# Mutating a nanobody against a BolA family protein

The target is a BolA family transcriptional regulator from Gammaproteobacteria: MALMSTERIAMIRERLNRAFAPDALEIIDESAKHAGHASAGGAGHFVVEIVSAAFADKNSIQRHRMIFAALDDIMHSEIHALSIKASTPGETGT

The starting binder is a nanobody (VHH): QVQLVETGGGLVQPGGSLRLSCTASGFTVSDYAMTWYRQAPGKQRELVAVITAVLDVTNYTDSVRGRFTISRDNTKNMVYLQMNSLKPEDTAVYYCNVGNSSSWGQGTQVTVSS

In silico complex, binder last:
């Protein structure tokens, strides 16, 4: 059962806002670039850019694990692929 | 209705310790990232510490790292900030916050002075 792009983005946004209190959060639905996978009613492809102090002193693998854990309940039903750019405010010059 | 009440502030000498408490109502603290902020006179409110939802990862601004510890007690629905080795520059009103909420309580004053 497929959800609308806006509904999937809202589910991702709610969970990441709740888990990390980010300073910035951008979610892009790239399912159209991968229509053969997403248009069959499966999970979408999303790009997440997230800025949070919670990521300080964490390497990329650790940051990905934190984000996947926050999305665990929707990861297999709503998300086919997830590309992550996770940074701290210090890393972005904010 | 979401409500956050900060307590535990006071006057303390440099090198001293305080434990701040944040009592939460209207939500479950374990479901959300919880943060402590502080605001010194004439300065912008700044993040001090964060504890994430799900994995309980803690992090701190550089000026307090190693001296302050954020934690939560899910059975009491409370968040704490243990403040050790206090310095005059830690003088501020301290606030807790939930997620990226724009709702702030009155905060609790911490004054570090000889």
């Amino acid at each position: 059962m497929a959800l609308m792009s806006t509904e999937r983005i809202a589910m991702i946004r709610e969970r990441l806002n709740r888990a990390f209190a980010p300073d910035a959060l951008e979610i892009i639905d790239e399912s159209a670039k991968h229509a053969g996978h997403a248009s069959a009613g499966g999970a979408g492809h999303f790009v997440v850019e997230i800025v949070s102090a919670a990521f300080a002193d964490k390497n990329s693998i650790q940051r990905h694990r934190m984000i996947f854990a926050a999305l665990d309940d929707i990861m297999h039903s709503e998300i086919h692929a997830l590309s992550i750019k996770a940074s701290t405010p210090g890393e972005t010059g904010t | 209705q979401v409500q956050l009440v900060e307590t535990g502030g006071g006057l303390v000498q440099p090198g001293g310790s305080l434990r701040l408490s944040c009592t939460a109502s209207g939500f479950t603290v374990s479901d959300y990232a919880m943060t402590w902020y502080r605001q010194a006179p004439g300065k912008q409110r700044e993040l001090v510490a964060v504890i994430t939802a799900v994995l309980d990862v803690t992090n701190y601004t550089d000026s307090v790292r190693g001296r302050f510890t954020i934690s939560r007690d899910n059975t009491k629905n409370m968040v704490y900030l243990q403040m050790n080795s206090l310095k005059p520059e830690d003088t501020a009103v301290y606030y807790c916050n939930v997620g990226n909420s724009s709702s702030w309580g009155q905060g609790t004053q911490v004054t570090v002075s000889s």

The site spans a helix end and loop (target R18 to P22), a second stretch (A53 to D57) and another helix (M66, A69). Much of this surface is nonpolar, and the binder meets it mainly through CDR2, helped by CDR1, CDR3 and the framework. Residues are numbered sequentially along each chain, not by an antibody scheme.

All structures and binding outcomes here are computed predictions, with no experiment behind them. Each candidate is made from, and compared with, the best design so far: the reference.

## 1. T52I

Binder T52, in CDR2, rests against target F20. When T52I is introduced, the predicted complex is far weaker, and no reliable pose emerges. The position may need threonine's small size, its hydroxyl, or both.

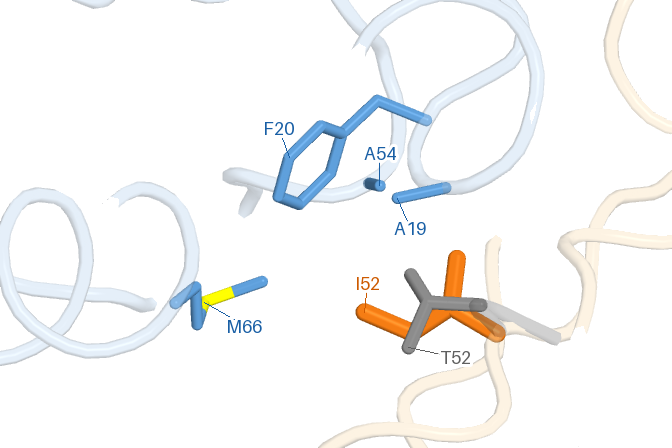
T52I near target F20 and M66, with the old side chain gray, the new one orange and target residues blue. Here and below, any dashes link polar atoms that lie close in one sampled model; only those that persist from model to model count as bonds in the text.

## 2. G99K

Binder G99, in CDR3, only grazes target N17 and A21. If G99K is applied, predicted binding drops sharply, and the pose becomes uncertain. A long, charged side chain may be awkward here, though the contacts offer no firm explanation.

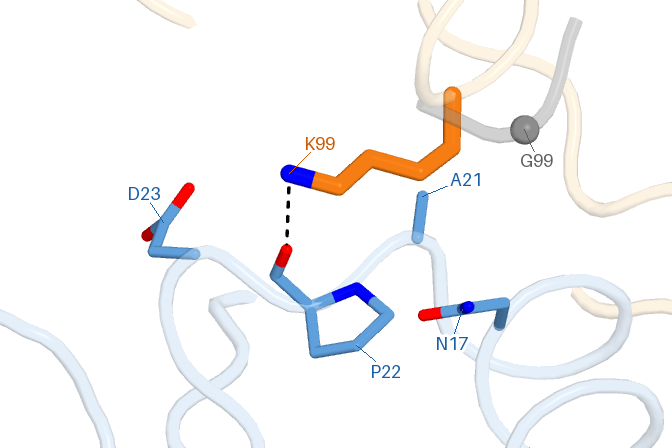
G99K beside target N17 and A21.

## 3. L55I

Binder L55, in CDR2, lies against target M66 and A69. When it comes to L55I, modelled binding gets worse, with no dependable pose. Isoleucine is just as large and nonpolar but branches nearer the backbone, so shape probably matters against this helix.

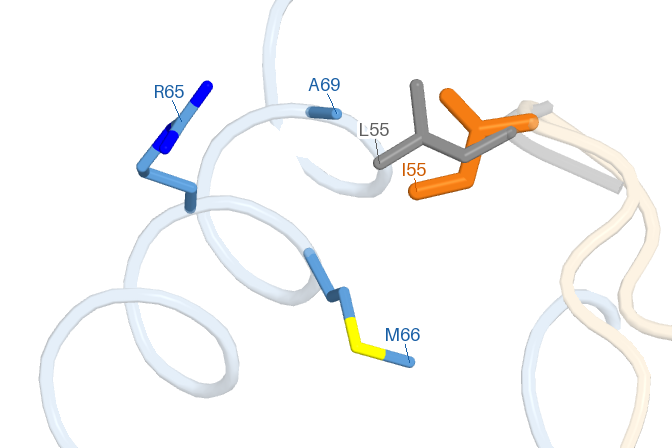
L55I beside target M66 and A69.

## 4. A33D/L55V/N59K

Binder A33, in CDR1, touches target F20 and forms a backbone-to-backbone hydrogen bond with R18. Binder L55 meets target M66 and A69, while binder N59, in CDR2, touches target A54 and A56 and hydrogen-bonds to their backbone.

With A33D/L55V/N59K, the binder is expected to bind much less tightly, and its placement is unclear. Burying a charge beside target F20 could be costly, but no mutation can be singled out.

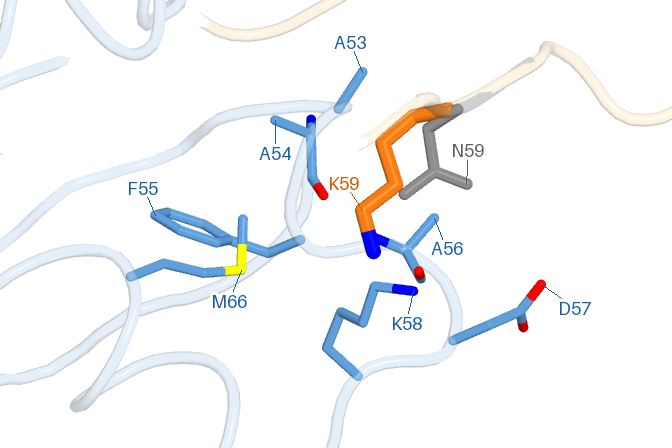
N59K near target A54 and A56, with the candidate overlaid on the reference's pose.

## 5. A53S

Binder A53, in CDR2, nestles against target A19, and their backbones share a hydrogen bond. Predicted affinity following A53S turns out lower.

The backbone bond survives, but the nonpolar contact goes. Binder V54 gains target A70, while binder L47 loses target A53 and binder N100 loses its bond to target P22. The added hydroxyl seems to suit this spot poorly and shift the fit.

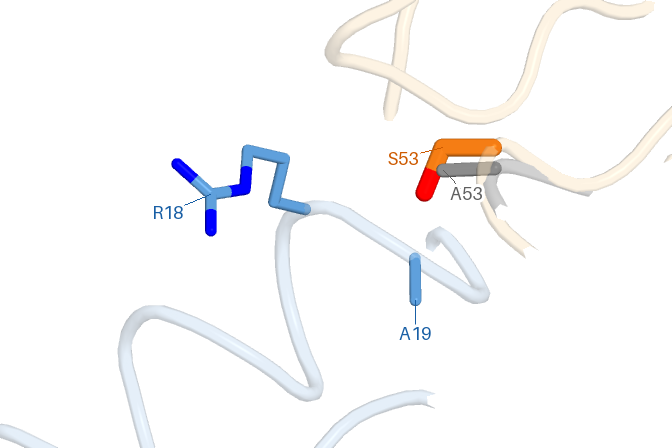
A53S beside target R18 and A19.

## 6. V57Y

Binder V57, in CDR2, leans on target M66. One would expect the V57Y variant to bind far more weakly than the reference. No convincing pose is found, perhaps because the ring needs more room than valine does.

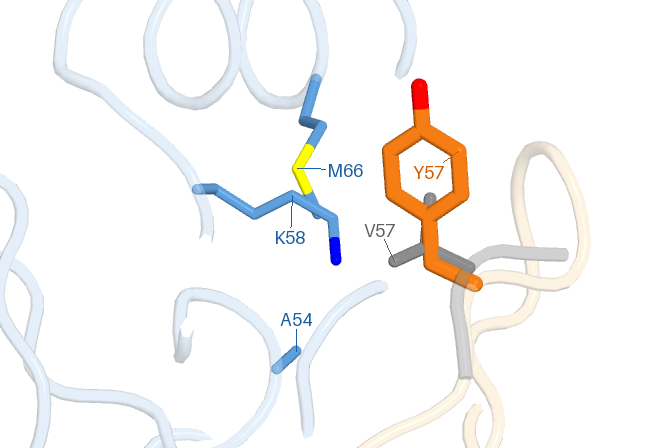
V57Y near target K58 and M66.

## 7. L55Y/N59V/G99N

Binder L55 covers target M66 and A69, binder N59 bonds to the backbone of target A54 and A56, and binder G99 skims target N17 and A21. When L55Y/N59V/G99N is introduced, the predicted complex is much weaker and has no settled arrangement. Added bulk at binder positions 55 and 99, or branching at 59, could each contribute.

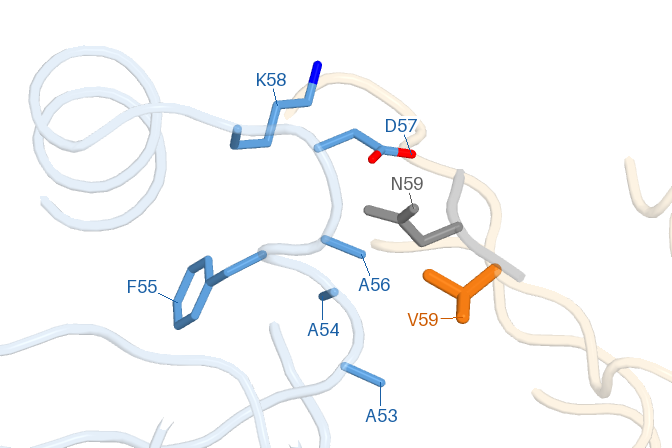
N59V near target A54 and A56.

## 8. N59M

Binder N59 offers its amide to the backbone of target A54 and A56. If N59M is applied, modelled binding falls steeply, leaving no trustworthy pose. Methionine gives up those hydrogen bonds and is also longer, so it may crowd this stretch of the target.

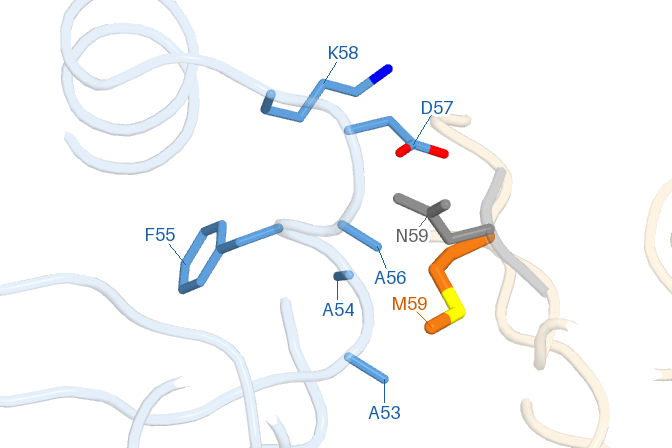
N59M near target A54, A56 and D57.

## 9. T52R

Binder T52 sits against the ring of target F20. As for T52R, predicted binding gets far worse, and the binder cannot be placed reliably. Like isoleucine, arginine adds bulk and removes the hydroxyl, and its charge probably suits this nonpolar patch badly.

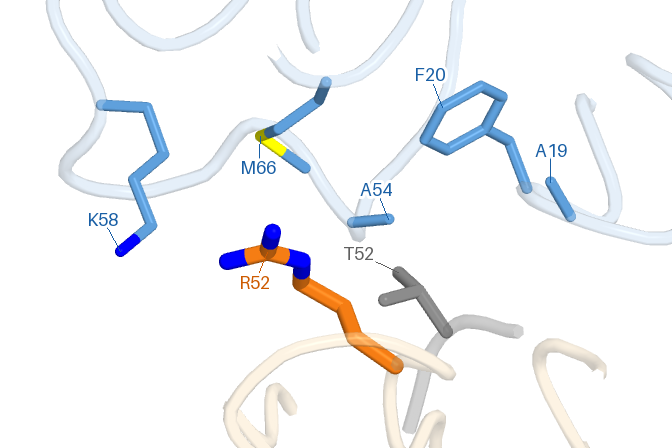
T52R near target F20, A54 and M66.

## 10. L55F

Binder L55 contacts target M66 and A69. With L55F, the binder is expected to bind much less tightly, without a well-defined pose. Together with L55I, this suggests that the helix favors leucine's particular shape over nonpolar character alone.

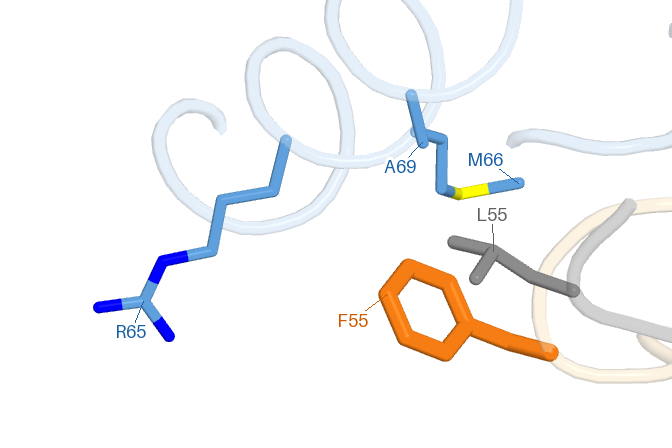
L55F near target R65, M66 and A69.

## 11. D31G/N59A/G99K

Binder D31, in CDR1, makes a backbone hydrogen bond with target R18. Binder N59 bonds to target A54 and A56, and binder G99 brushes target N17 and A21. Predicted affinity following D31G/N59A/G99K turns out higher, and this candidate becomes the reference.

Binder G31 now only grazes target R18, binder A59 keeps contact with target A54 without the hydrogen bonds, and binder K99 rests on target A21. Target K58 joins in, touching binder V57 and forming a backbone hydrogen bond with binder T58. The smaller residue at 59 may let CDR2 settle closer, though its effect is not isolated. G99K was unfavorable alone, so its surroundings evidently matter.

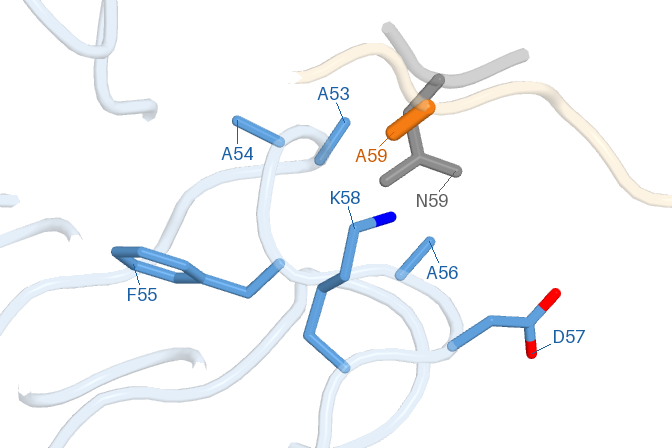
N59A near target A54, A56 and K58.

## 12. K99A

Binder K99 rests on target A21. One would expect the K99A variant to bind more tightly than the reference, which it replaces. Alanine makes only faint contact with target N17 and A21, so the gain may come from shedding lysine's bulk or charge.

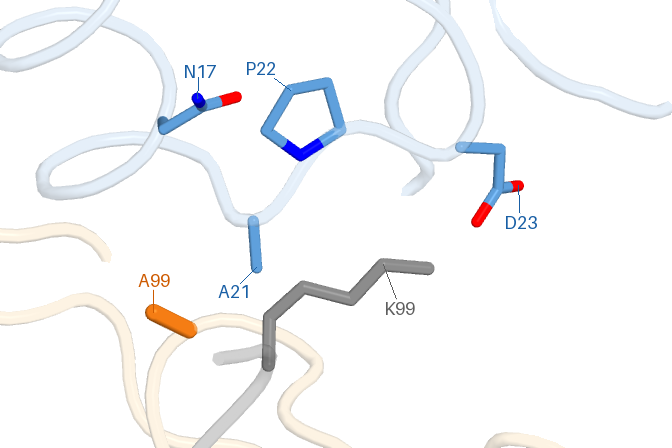
K99A beside target N17 and A21.

## 13. V50I

Binder V50, in CDR2, touches target A54. When V50I is introduced, the predicted complex is tighter, making this the new reference. Isoleucine keeps that contact and also reaches target A53. Its extra carbon likely fills a small nonpolar gap while preserving valine's branching.

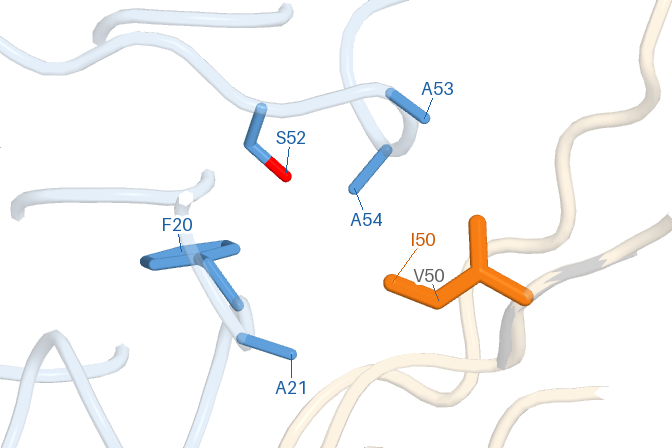
V50I beside target A53 and A54.

## 14. T52F

Binder T52 still adjoins target F20. If T52F is applied, computed binding goes down sharply.

The new ring touches target F20, A53 and A54, but its neighbors pay: binder A33 loses target F20, binder I50 loses target A53, and binder V54 loses target A69. The ring appears to wedge the surfaces apart, consistent with the earlier signs of limited room here.

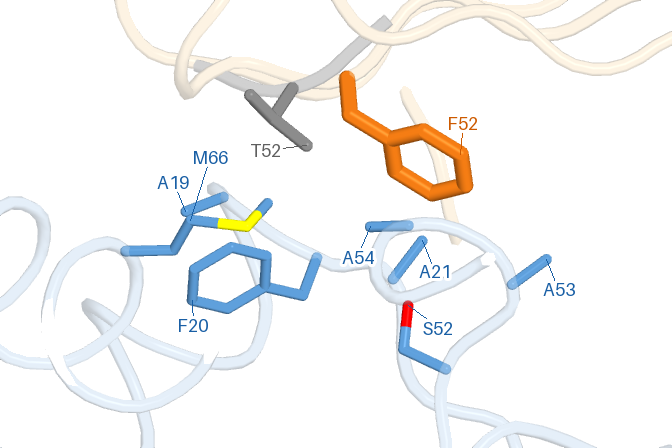
T52F near target F20, A53 and A54.

## 15. A33N/A53K/V54M

Binder A33 and A53 bond to the backbones of target R18 and A19 and touch target F20 and A19, respectively. Binder V54, in CDR2, meets target A69.

When it comes to A33N/A53K/V54M, predicted binding gets much worse, and no credible pose remains. Larger side chains may hold the paired backbones apart, but the mutations' separate effects are unknown.

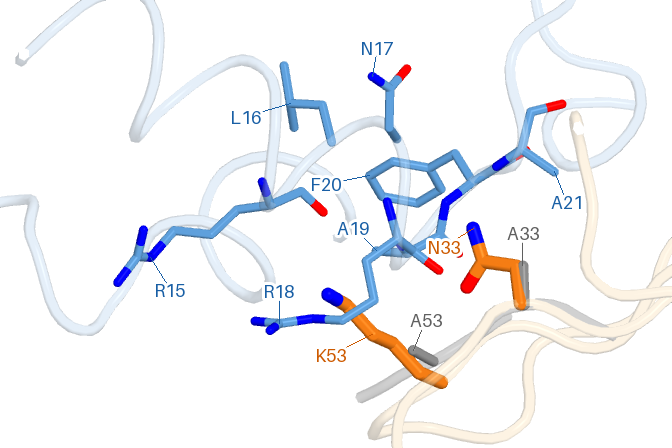
A33N and A53K near target R18, A19 and F20, with the candidate overlaid on the reference's pose.

## 16. N100P

Binder N100, in CDR3, touches target A21 and hydrogen-bonds to the backbone of A21 and P22. With N100P, the binder is expected to bind about as tightly, and the reference stays.

Proline makes no lasting target contact, while binder A99 settles against target A21. That may compensate, or the lost bonds may have contributed little.

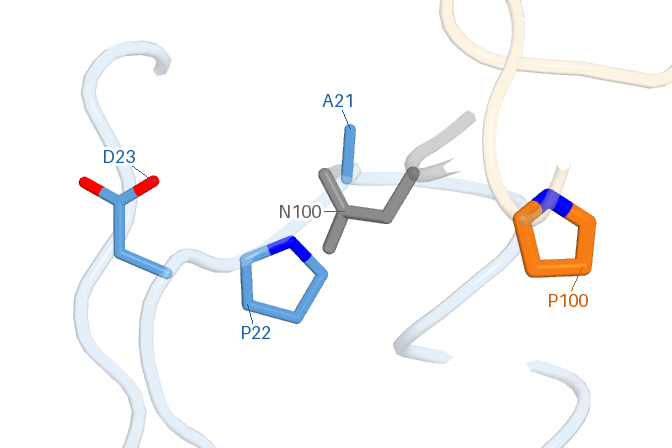
N100P near target A21 and P22.

## 17. I50V/L55R/V57K

In the binder, I50 touches target A53 and A54, L55 touches target M66 and A69, and V57 touches target K58 and M66. Predicted affinity following I50V/L55R/V57K turns out far lower, with the pose unresolved.

I50V undoes an earlier gain, and the other mutations put positive charges against a nonpolar patch bordered by target K58 and R65. All could contribute.

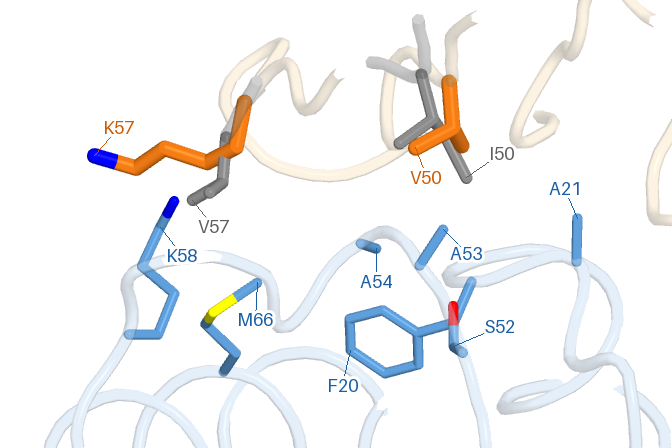
I50V and V57K near target A53, A54, K58 and M66.

## The resulting design

Candidate 13 is the best overall. It carries D31G/V50I/N59A/G99A, has a confidently modelled interface and is predicted to bind far better than the starting nanobody.

Its sequence is: QVQLVETGGGLVQPGGSLRLSCTASGFTVSGYAMTWYRQAPGKQRELVAIITAVLDVTAYTDSVRGRFTISRDNTKNMVYLQMNSLKPEDTAVYYCNVANSSSWGQGTQVTVSS

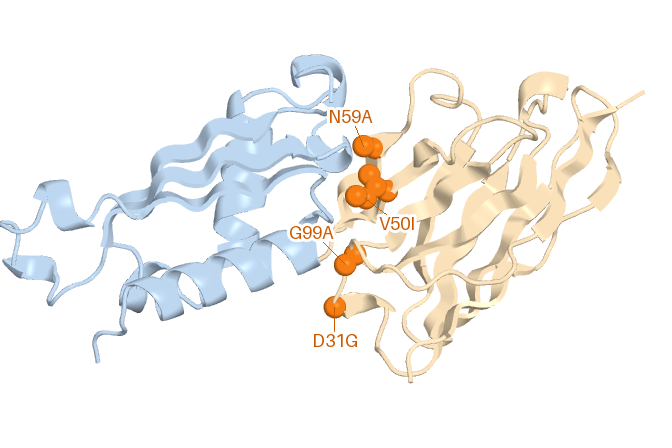
The final complex, with the target pale blue, the binder pale orange and side chains that differ from the start as orange spheres.

## What this target wants

The predictions favor a close fit of small and medium, mostly nonpolar side chains. Binder A33 and A53 pair with the backbone of target R18 and A19, and alanine looks worth keeping at both. Against target F20, binder T52 outperforms every larger replacement tried.

On the helix bearing target M66 and A69, the predictions favor leucine at binder position 55, flanked by V54 and V57. Target A53 and A54 welcome the modest extra reach of binder I50. Alanine is preferred to lysine at binder position 99, and it appears compatible at 59, as does glycine at 31, although those two were only tried in combination.

Other contacts persist but were never tested directly: binder Y32 with target R18, framework L47 with target A53, and the salt bridge from framework R65 to target D57. The backbone bond gained between binder T58 and target K58 is likewise untested, while the hydrogen bonds of binder N100 appear dispensable.

The predictions argue against aromatic rings at binder positions 52, 55 and 57, a long side chain at 59, and new charged or polar groups facing the target's nonpolar patches.